Engineer: The target is a bacterial addiction module antidote protein of the HigA family: MSSHQFIPPTHLGEILKEEFLDPIGISQRAFARKIDVPANRINQIVNGKRGITGDTAIRFGLALRTSPEMWLRLQSRYKLEKAQDESDPDLDKKITPVTT

The starting binder is a nanobody: DVQLVESGGGLVQPGGSLRLSCAASGFTHSYFALGWFRQAPGKEREFIGAIIIAIDYPYYADSEQGRFTISRDNSKNTLYLQMNSLRPEDTAVYYCAKFPLHFFLNFNVDAIDYWGQGTLVTVSS

A model of the two together, with the target as the first chain:
């Protein structure tokens, strides 16, 4: 088993839907209106087809009483874990630290 | 089954320090928070802070004044609360809890399903 084998990564959109929108009982369309963004953007984020910008993270933070940084870190964690799952398992042998 | 066990409470003098531990187990995923609450005599449980496990992100109550630090041992699923510059008003039972991320919408303590039994901290000369 490669040292990069982890639990499958979770896109922030899944967390948005399952931990916030569904428990509140608010639709994606209503949420999009609440934060003044196109409904299609929220749909794409929820389906894992689109990431977020700092502006979108701020809007999520205001609406959901969370820090914008939380949302950006969820995205960064997802991107890293996905890259690790897809990467060459010997990459750490091919790329070595720079020397001083 | 989720288990949360606090330890490290005790008597400490004003200005002192104390580190609380919460041994946590029984999780099936990482999309939740582990956090610290306290309840002083005659008061409601008060949120202190938490770590969002999936991203090791600390989140502190707005009322936190920088004297308390939350950390986690990556290898042991142990949550810590480092308390410095303790004052008599910090006297309370301190609780570890596991809760969903939607807690941050309204800080509704009554919606939290998983609590430890608590550890008493007494700050007194």

Where do they meet?

Analyst: On a mostly helical surface. The binder's CDR1 lies against target Thr10 and Ile15, CDR2 covers the region from Ser67 to Arg77, and CDR3 meets Glu19, Phe20, Pro23, Ile24 and Leu64. Numbering is sequential along each chain, with no antibody scheme. Every structure and binding outcome here is a computer prediction, not a measurement.

Engineer: The first candidate is D56G/L105G. Binder Asp56 grazes target Arg73, while Leu105 rests against target Phe20, Ile24 and Leu64. Hypothetically, would this make binding worse or better?

Analyst: Worse, by prediction, so the starting design remains the parent, the one we build on. The candidate has no reliable placement. Glycine probably leaves that hydrophobic patch uncovered and loosens the loops, though either replacement could be responsible.

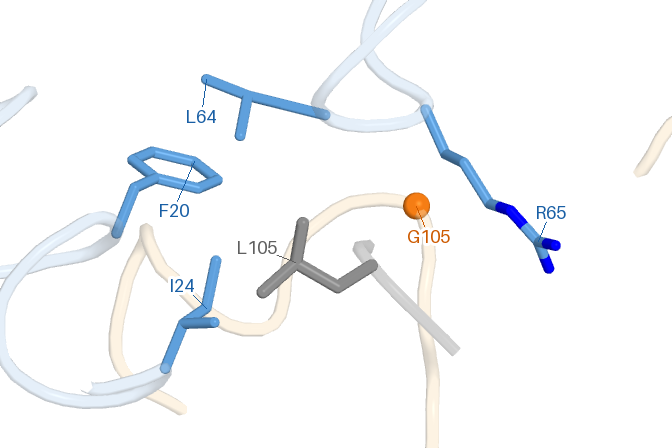
L105G is overlaid on the parent's pose, with the old side chain gray, the new residue orange, and target Phe20, Ile24 and Leu64 blue. In every panel, a dashed line is a polar contact in that particular model; the text follows the consensus of the predictions, so the two can differ.

Engineer: Binder Ile55 contacts target Met70, Arg73 and Leu74, with a backbone hydrogen bond to Arg73, and Pro100 skims target Glu19. Does I55R/P100R compromise predicted binding?

Analyst: Yes, severely, and the parent stays. No dependable complex emerges. A long, charged arginine may fit poorly against methionine and leucine, and losing proline may also reshape CDR3.

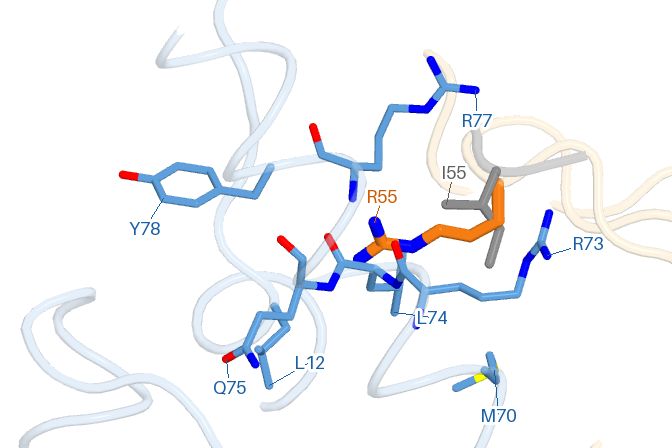
I55R is overlaid on the parent's pose near target Met70, Arg73 and Leu74.

Engineer: I55V/L105V shortens the binder side chains facing target Met70 and Leu74 on one side and Phe20, Ile24 and Leu64 on the other. Could it give a tighter hold?

Analyst: Yes, a tighter predicted hold, and this becomes the parent. Val105 keeps leucine's partners, while Val55 retains target Arg73 and Leu74 but leaves Met70. Binder Asp56 gains a backbone hydrogen bond to target Arg73, Tyr31 reaches target Leu74, and His102 reaches target Phe20, although Leu101 loses its bond to target Glu19. Smaller hydrophobic residues may let the loops settle closer.

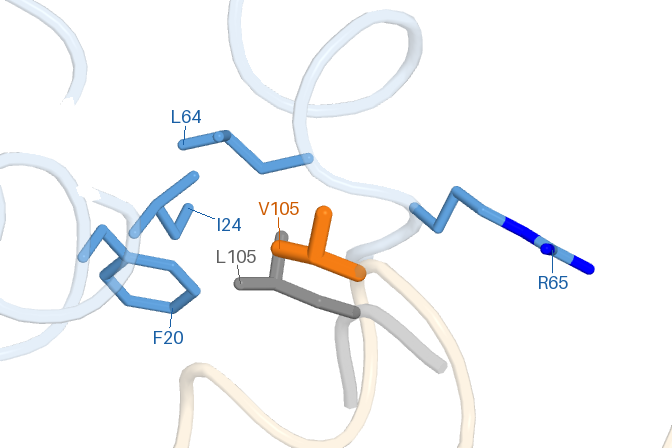
L105V is shown with target Phe20, Ile24 and Leu64.

Engineer: Binder Ser30 hydrogen-bonds to target Arg77, and Tyr59 brushes target Arg65. Is it correct to say that S30I/Y59N outperforms the parent?

Analyst: No, predicted performance is on par, so neither replacement is kept. Ile30 only grazes target Arg77, and Asn59 sits lightly by target Arg65 through Ser67. Hydrogen bonds from binder Asp56 and Tyr57 also disappear, apparently at little net cost.

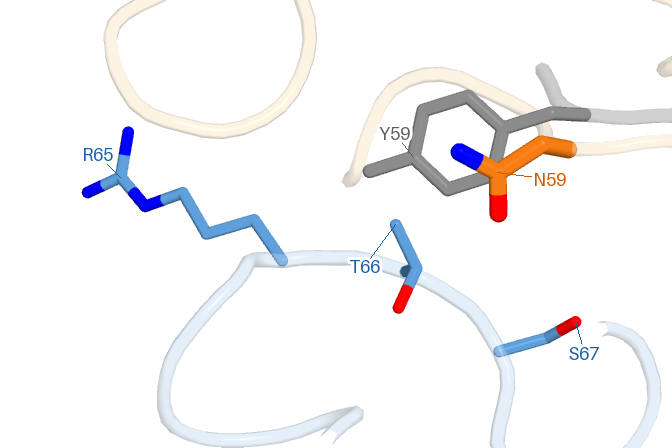
Y59N appears beside target Arg65, Thr66 and Ser67.

Engineer: Binder Val55 and Asp56 both bond to target Arg73 through their backbones, and the valine also meets target Leu74. Does V55G/D56K outperform the parent?

Analyst: No, it is predicted to underperform badly and is dropped. Its position is uncertain, but glycine plausibly removes useful packing while lysine brings positive charge toward target Arg73.

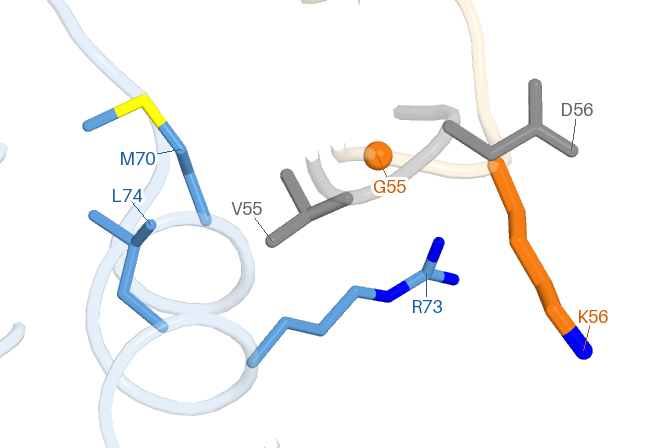
V55G/D56K is overlaid on the parent's pose by target Met70, Arg73 and Leu74.

Engineer: Binder His29 has no lasting contact, and Val105 sits on target Phe20, Ile24 and Leu64. Does H29N/V105F give better affinity than the parent has?

Analyst: No, poorer predicted affinity, so the parent stands. Phe105 keeps target Ile24 and Leu64, but both it and binder His102 lose target Phe20. The ring may be too bulky for this patch.

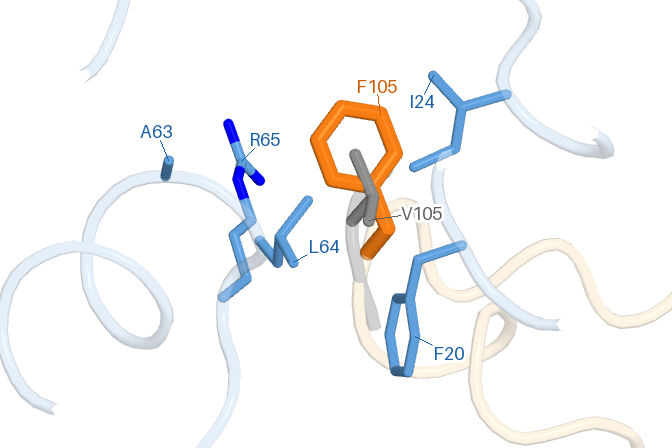
V105F is shown among target Phe20, Ile24 and Leu64.

Engineer: S30R/V55D replaces the serine bonded to target Arg77 and the valine against target Arg73 and Leu74. Would binding be worse or better?

Analyst: Far worse in the prediction, and it is discarded. Salt bridges do form, from Arg30 to target Glu81 and from Asp55 to target Arg73. However, Arg30 approaches the like-charged target Arg77, and binder positions 31 and 55 lose target Leu74. The new charge pairs probably cannot repay the repulsion and lost packing.

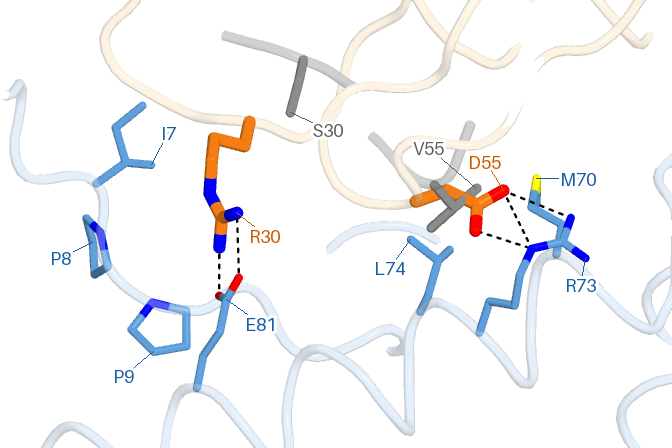
S30R/V55D appears with target Ile7, Met70, Arg73 and Glu81.

Engineer: Binder Tyr31 leans on target Thr10, Ile15 and Leu74, while Phe104 skims target Leu64 through Thr66. Does Y31W/F104E compromise binding?

Analyst: Yes, predicted binding suffers greatly, and the parent is unchanged. With no trustworthy arrangement to inspect, I can only suggest that tryptophan crowds its site or that CDR3 misses its hydrophobic ring.

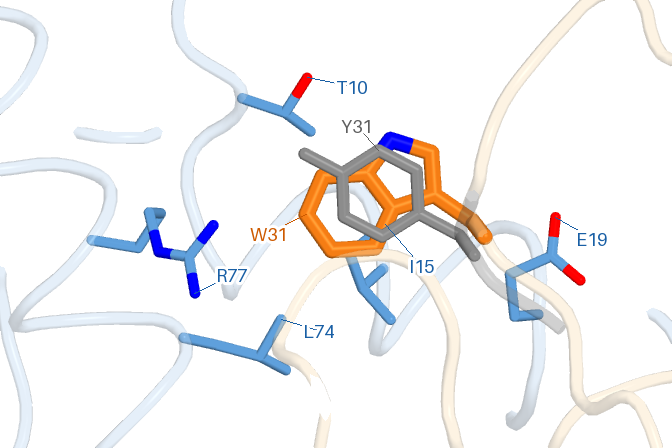
Y31W is shown near target Thr10, Ile15, Glu19 and Leu74.

Engineer: Neither Asn106 nor Phe107 of the binder touches the target consistently. Could N106T/F107R tighten the hold?

Analyst: Yes, the modelled hold is tighter, and both replacements carry forward. Thr106 brushes target Ile24, and Arg107 lies against target Arg65 despite their like charges. Binder Leu101 gains contact with target Glu19, while His102 loses target Phe20. These contacts don't readily explain the gain.

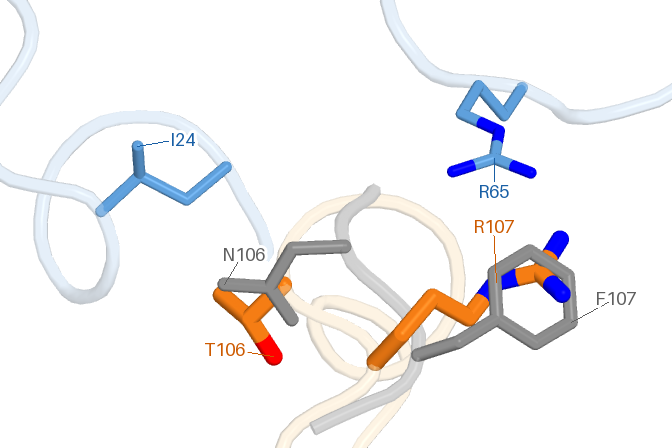
N106T/F107R appears beside target Ile24 and Arg65.

Engineer: Binder Tyr31 still meets target Thr10, Ile15 and Leu74. Tyr57 lies along target Ser67, Glu69 and Arg73, hydrogen-bonding to the serine. Is it correct that Y31R/Y57F outperforms the parent?

Analyst: Correct, it does in the prediction, making it the new parent. Arg31 keeps target Ile15 and forms salt bridges with target Glu14, Glu18 and Glu19. Phe57 preserves the ring's contacts without the hydroxyl's bond. Matching the acidic helix with a positive charge is the likely benefit, though the replacements aren't tested separately.

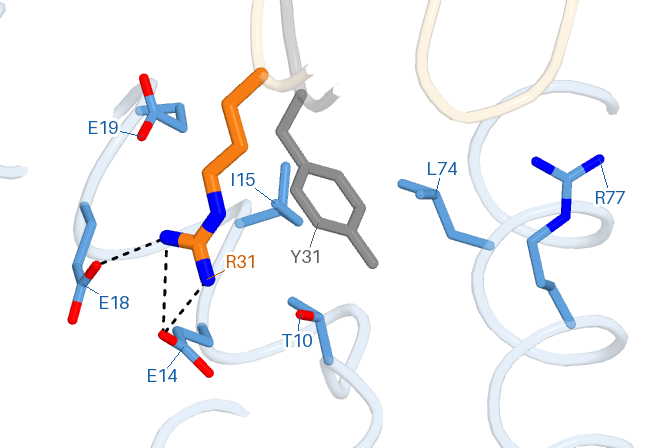
Y31R is shown with target Glu14, Ile15, Glu18 and Glu19.

Engineer: Binder Ala54 bonds through its backbone to target Arg77, and Arg107 adjoins target Arg65. Does A54Y/R107D outperform the parent?

Analyst: No, they are predicted to perform alike, so the parent stays. Tyr54 hydrogen-bonds to target Thr10 and spreads over Leu74 and Arg77, while Asp107 hardly reaches target Arg65 despite the opposite charge. A gain and a loss may cancel, or neither may matter much.

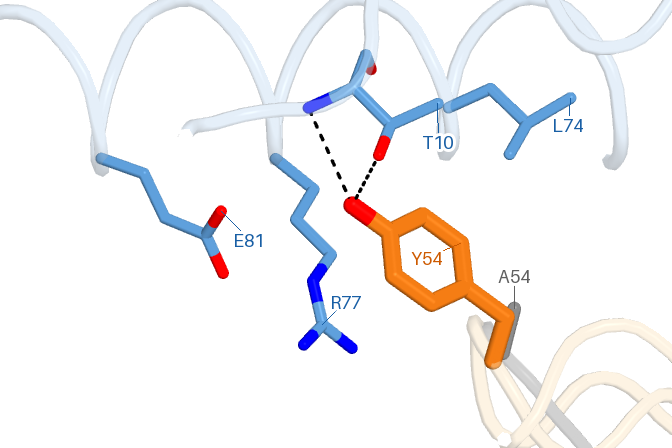
A54Y appears among target Thr10, Leu74 and Arg77.

Engineer: Binder Ile52 touches target Met70, and Ala54 has that backbone bond to target Arg77. Does I52V/A54I give better affinity?

Analyst: Yes, better computed affinity, and it becomes the parent. Val52 keeps target Met70, and Ile54 keeps the bond while reaching target Thr10. Binder Phe57 also gains target Met70, though Tyr59 leaves target Arg65. Isoleucine may fill space that alanine leaves open.

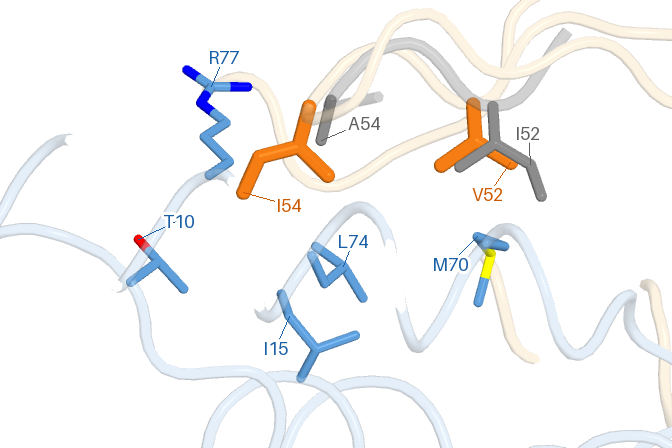
I52V/A54I is shown with target Thr10, Met70 and Arg77.

Engineer: I54Y/R107Q replaces that isoleucine by target Thr10 and Arg77, plus the arginine against target Arg65. Hypothetically, is binding worse or better?

Analyst: Neither, by prediction, and the parent remains. Tyr54 hydrogen-bonds to target Thr10 and contacts Leu74, while Gln107 hydrogen-bonds to target Arg65. Both positions seem to accept varied chemistry, and extra hydrogen bonds need not bring a net benefit.

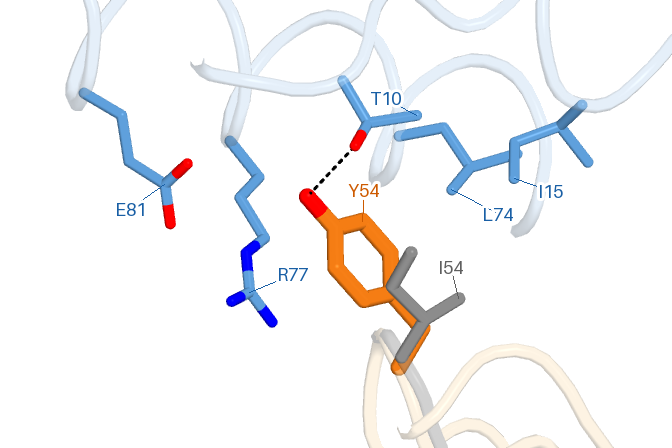
I54Y appears near target Thr10, Leu74 and Arg77.

Engineer: Binder Tyr59 now covers target Thr66, Ser67 and Met70 and bonds to the Ser67 backbone. Arg107 still meets target Arg65. Does Y59R/R107P compromise binding?

Analyst: Yes, predicted binding weakens, so it is set aside. Arg59 bonds to the backbone of target Arg65 but lacks the ring's packing, Pro107 makes no lasting contact, and binder Phe57 loses target Met70. Reduced coverage could explain it, as could proline constraining CDR3.

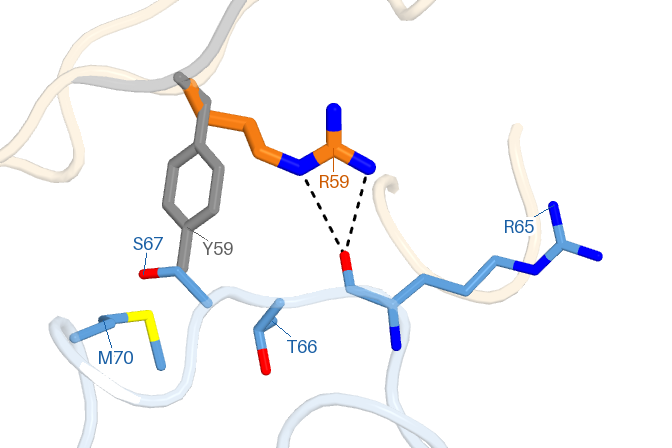
Y59R is shown beside target Arg65, Thr66, Ser67 and Met70.

Engineer: Binder Asp56 has its backbone bond to target Arg73, and Phe104 now rests on target Thr66. Could D56E/F104N give a tighter hold?

Analyst: No, a much looser predicted hold, and it is dropped. Glu56 keeps the bond, but Asn104 only skims target Arg65. Binder His102 loses its backbone bond with target Glu19, and although it gains target Phe20, Val105 loses that contact. Binder Tyr59 also leaves target Thr66. Phenylalanine may brace its neighbours, though the glutamate could share the blame.

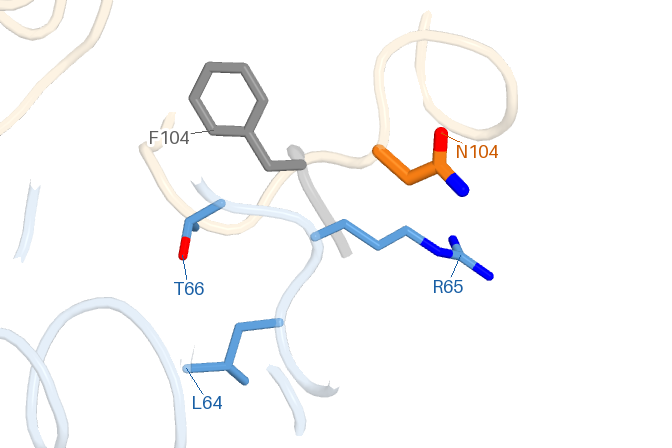
F104N appears with target Leu64, Arg65 and Thr66.

Engineer: Binder Arg31 pairs with target Glu14 and Glu18, while Val55 sits against target Arg73 and Leu74. Is it correct that R31D/V55L outperforms the parent?

Analyst: Incorrect, it is predicted to fall far short, and the parent stands. Asp31 loses the salt bridges and lies near the like-charged target Glu19. Leu55 reaches target Met70, but binder Val52 loses it, and the backbone bonds to target Arg73 vanish. Repulsion and a shifted CDR2 probably both contribute.

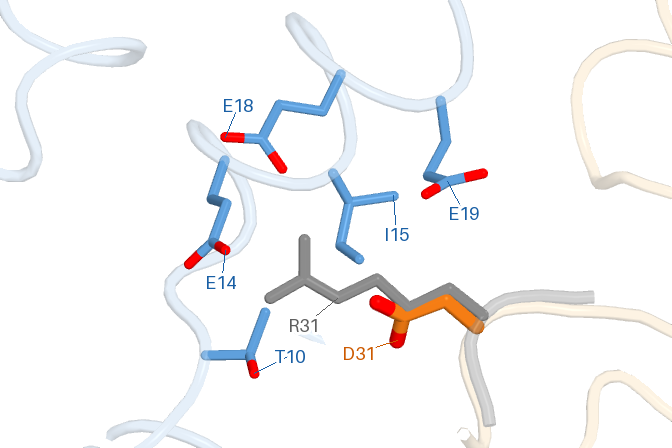
R31D is shown near target Glu14, Ile15, Glu18 and Glu19.

Engineer: Binder Val52 touches target Met70, and Tyr59 covers target Thr66, Ser67 and Met70. Does V52I/Y59N outperform the parent?

Analyst: No, they perform alike in the prediction, so the parent is kept. Ile52 retains target Met70, Asn59 bonds to the target backbone at Arg65 and Ser67, and binder Asp62 forms a salt bridge with target Arg65. Those gains may offset losing the backbone bonds to target Arg73 and binder Ile54's contact with target Thr10.

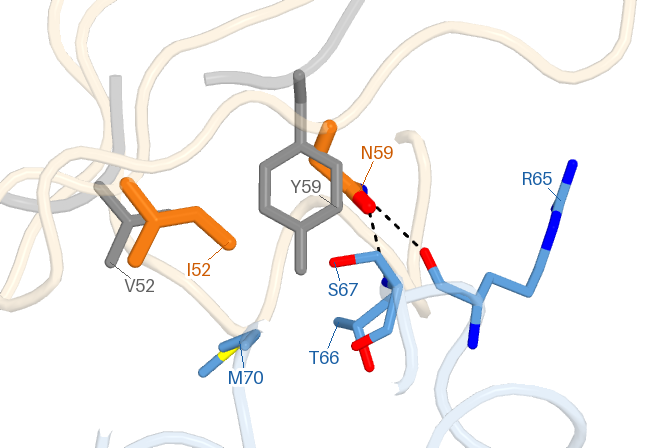
V52I/Y59N appears with target Arg65, Thr66, Ser67 and Met70.

Engineer: Which design comes out best overall?

Analyst: The one carrying Y31R/I52V/A54I/I55V/Y57F/L105V/N106T/F107R, with a confidently modelled interface and far better predicted binding than the start: DVQLVESGGGLVQPGGSLRLSCAASGFTHSRFALGWFRQAPGKEREFIGAIVIIVDFPYYADSEQGRFTISRDNSKNTLYLQMNSLRPEDTAVYYCAKFPLHFFVTRNVDAIDYWGQGTLVTVSS

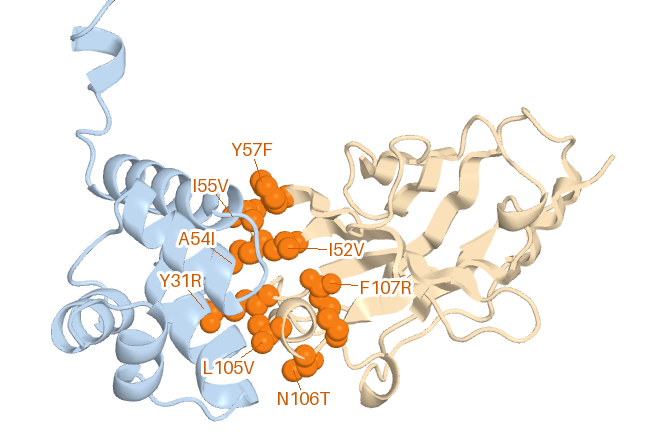
The whole final complex shows the target in pale blue and the binder in pale orange, with side chains that differ from the start as orange spheres.

Engineer: What does this target want from a binder?

Analyst: The predictions favor a positive side chain at binder position 31, facing target Glu14, Glu18 and Glu19. They favor compact hydrophobic residues at 55, against target Arg73 and Leu74, and at 105, against target Phe20, Ile24 and Leu64, with valine at both in the best design. Around these, they favor hydrophobic residues at binder 52 and 54, aromatic rings at 57 and 104, and keeping Asp56. Binder positions 54, 59 and 107 allow some variety.

They disfavor glycine or charge at 55, glycine or a large ring at 105, an acid or tryptophan at 31, and polar replacements at 104. Because the replacements come in pairs, each preference is an inference, but new salt bridges and hydrogen bonds appear to help little when the hydrophobic fit is lost.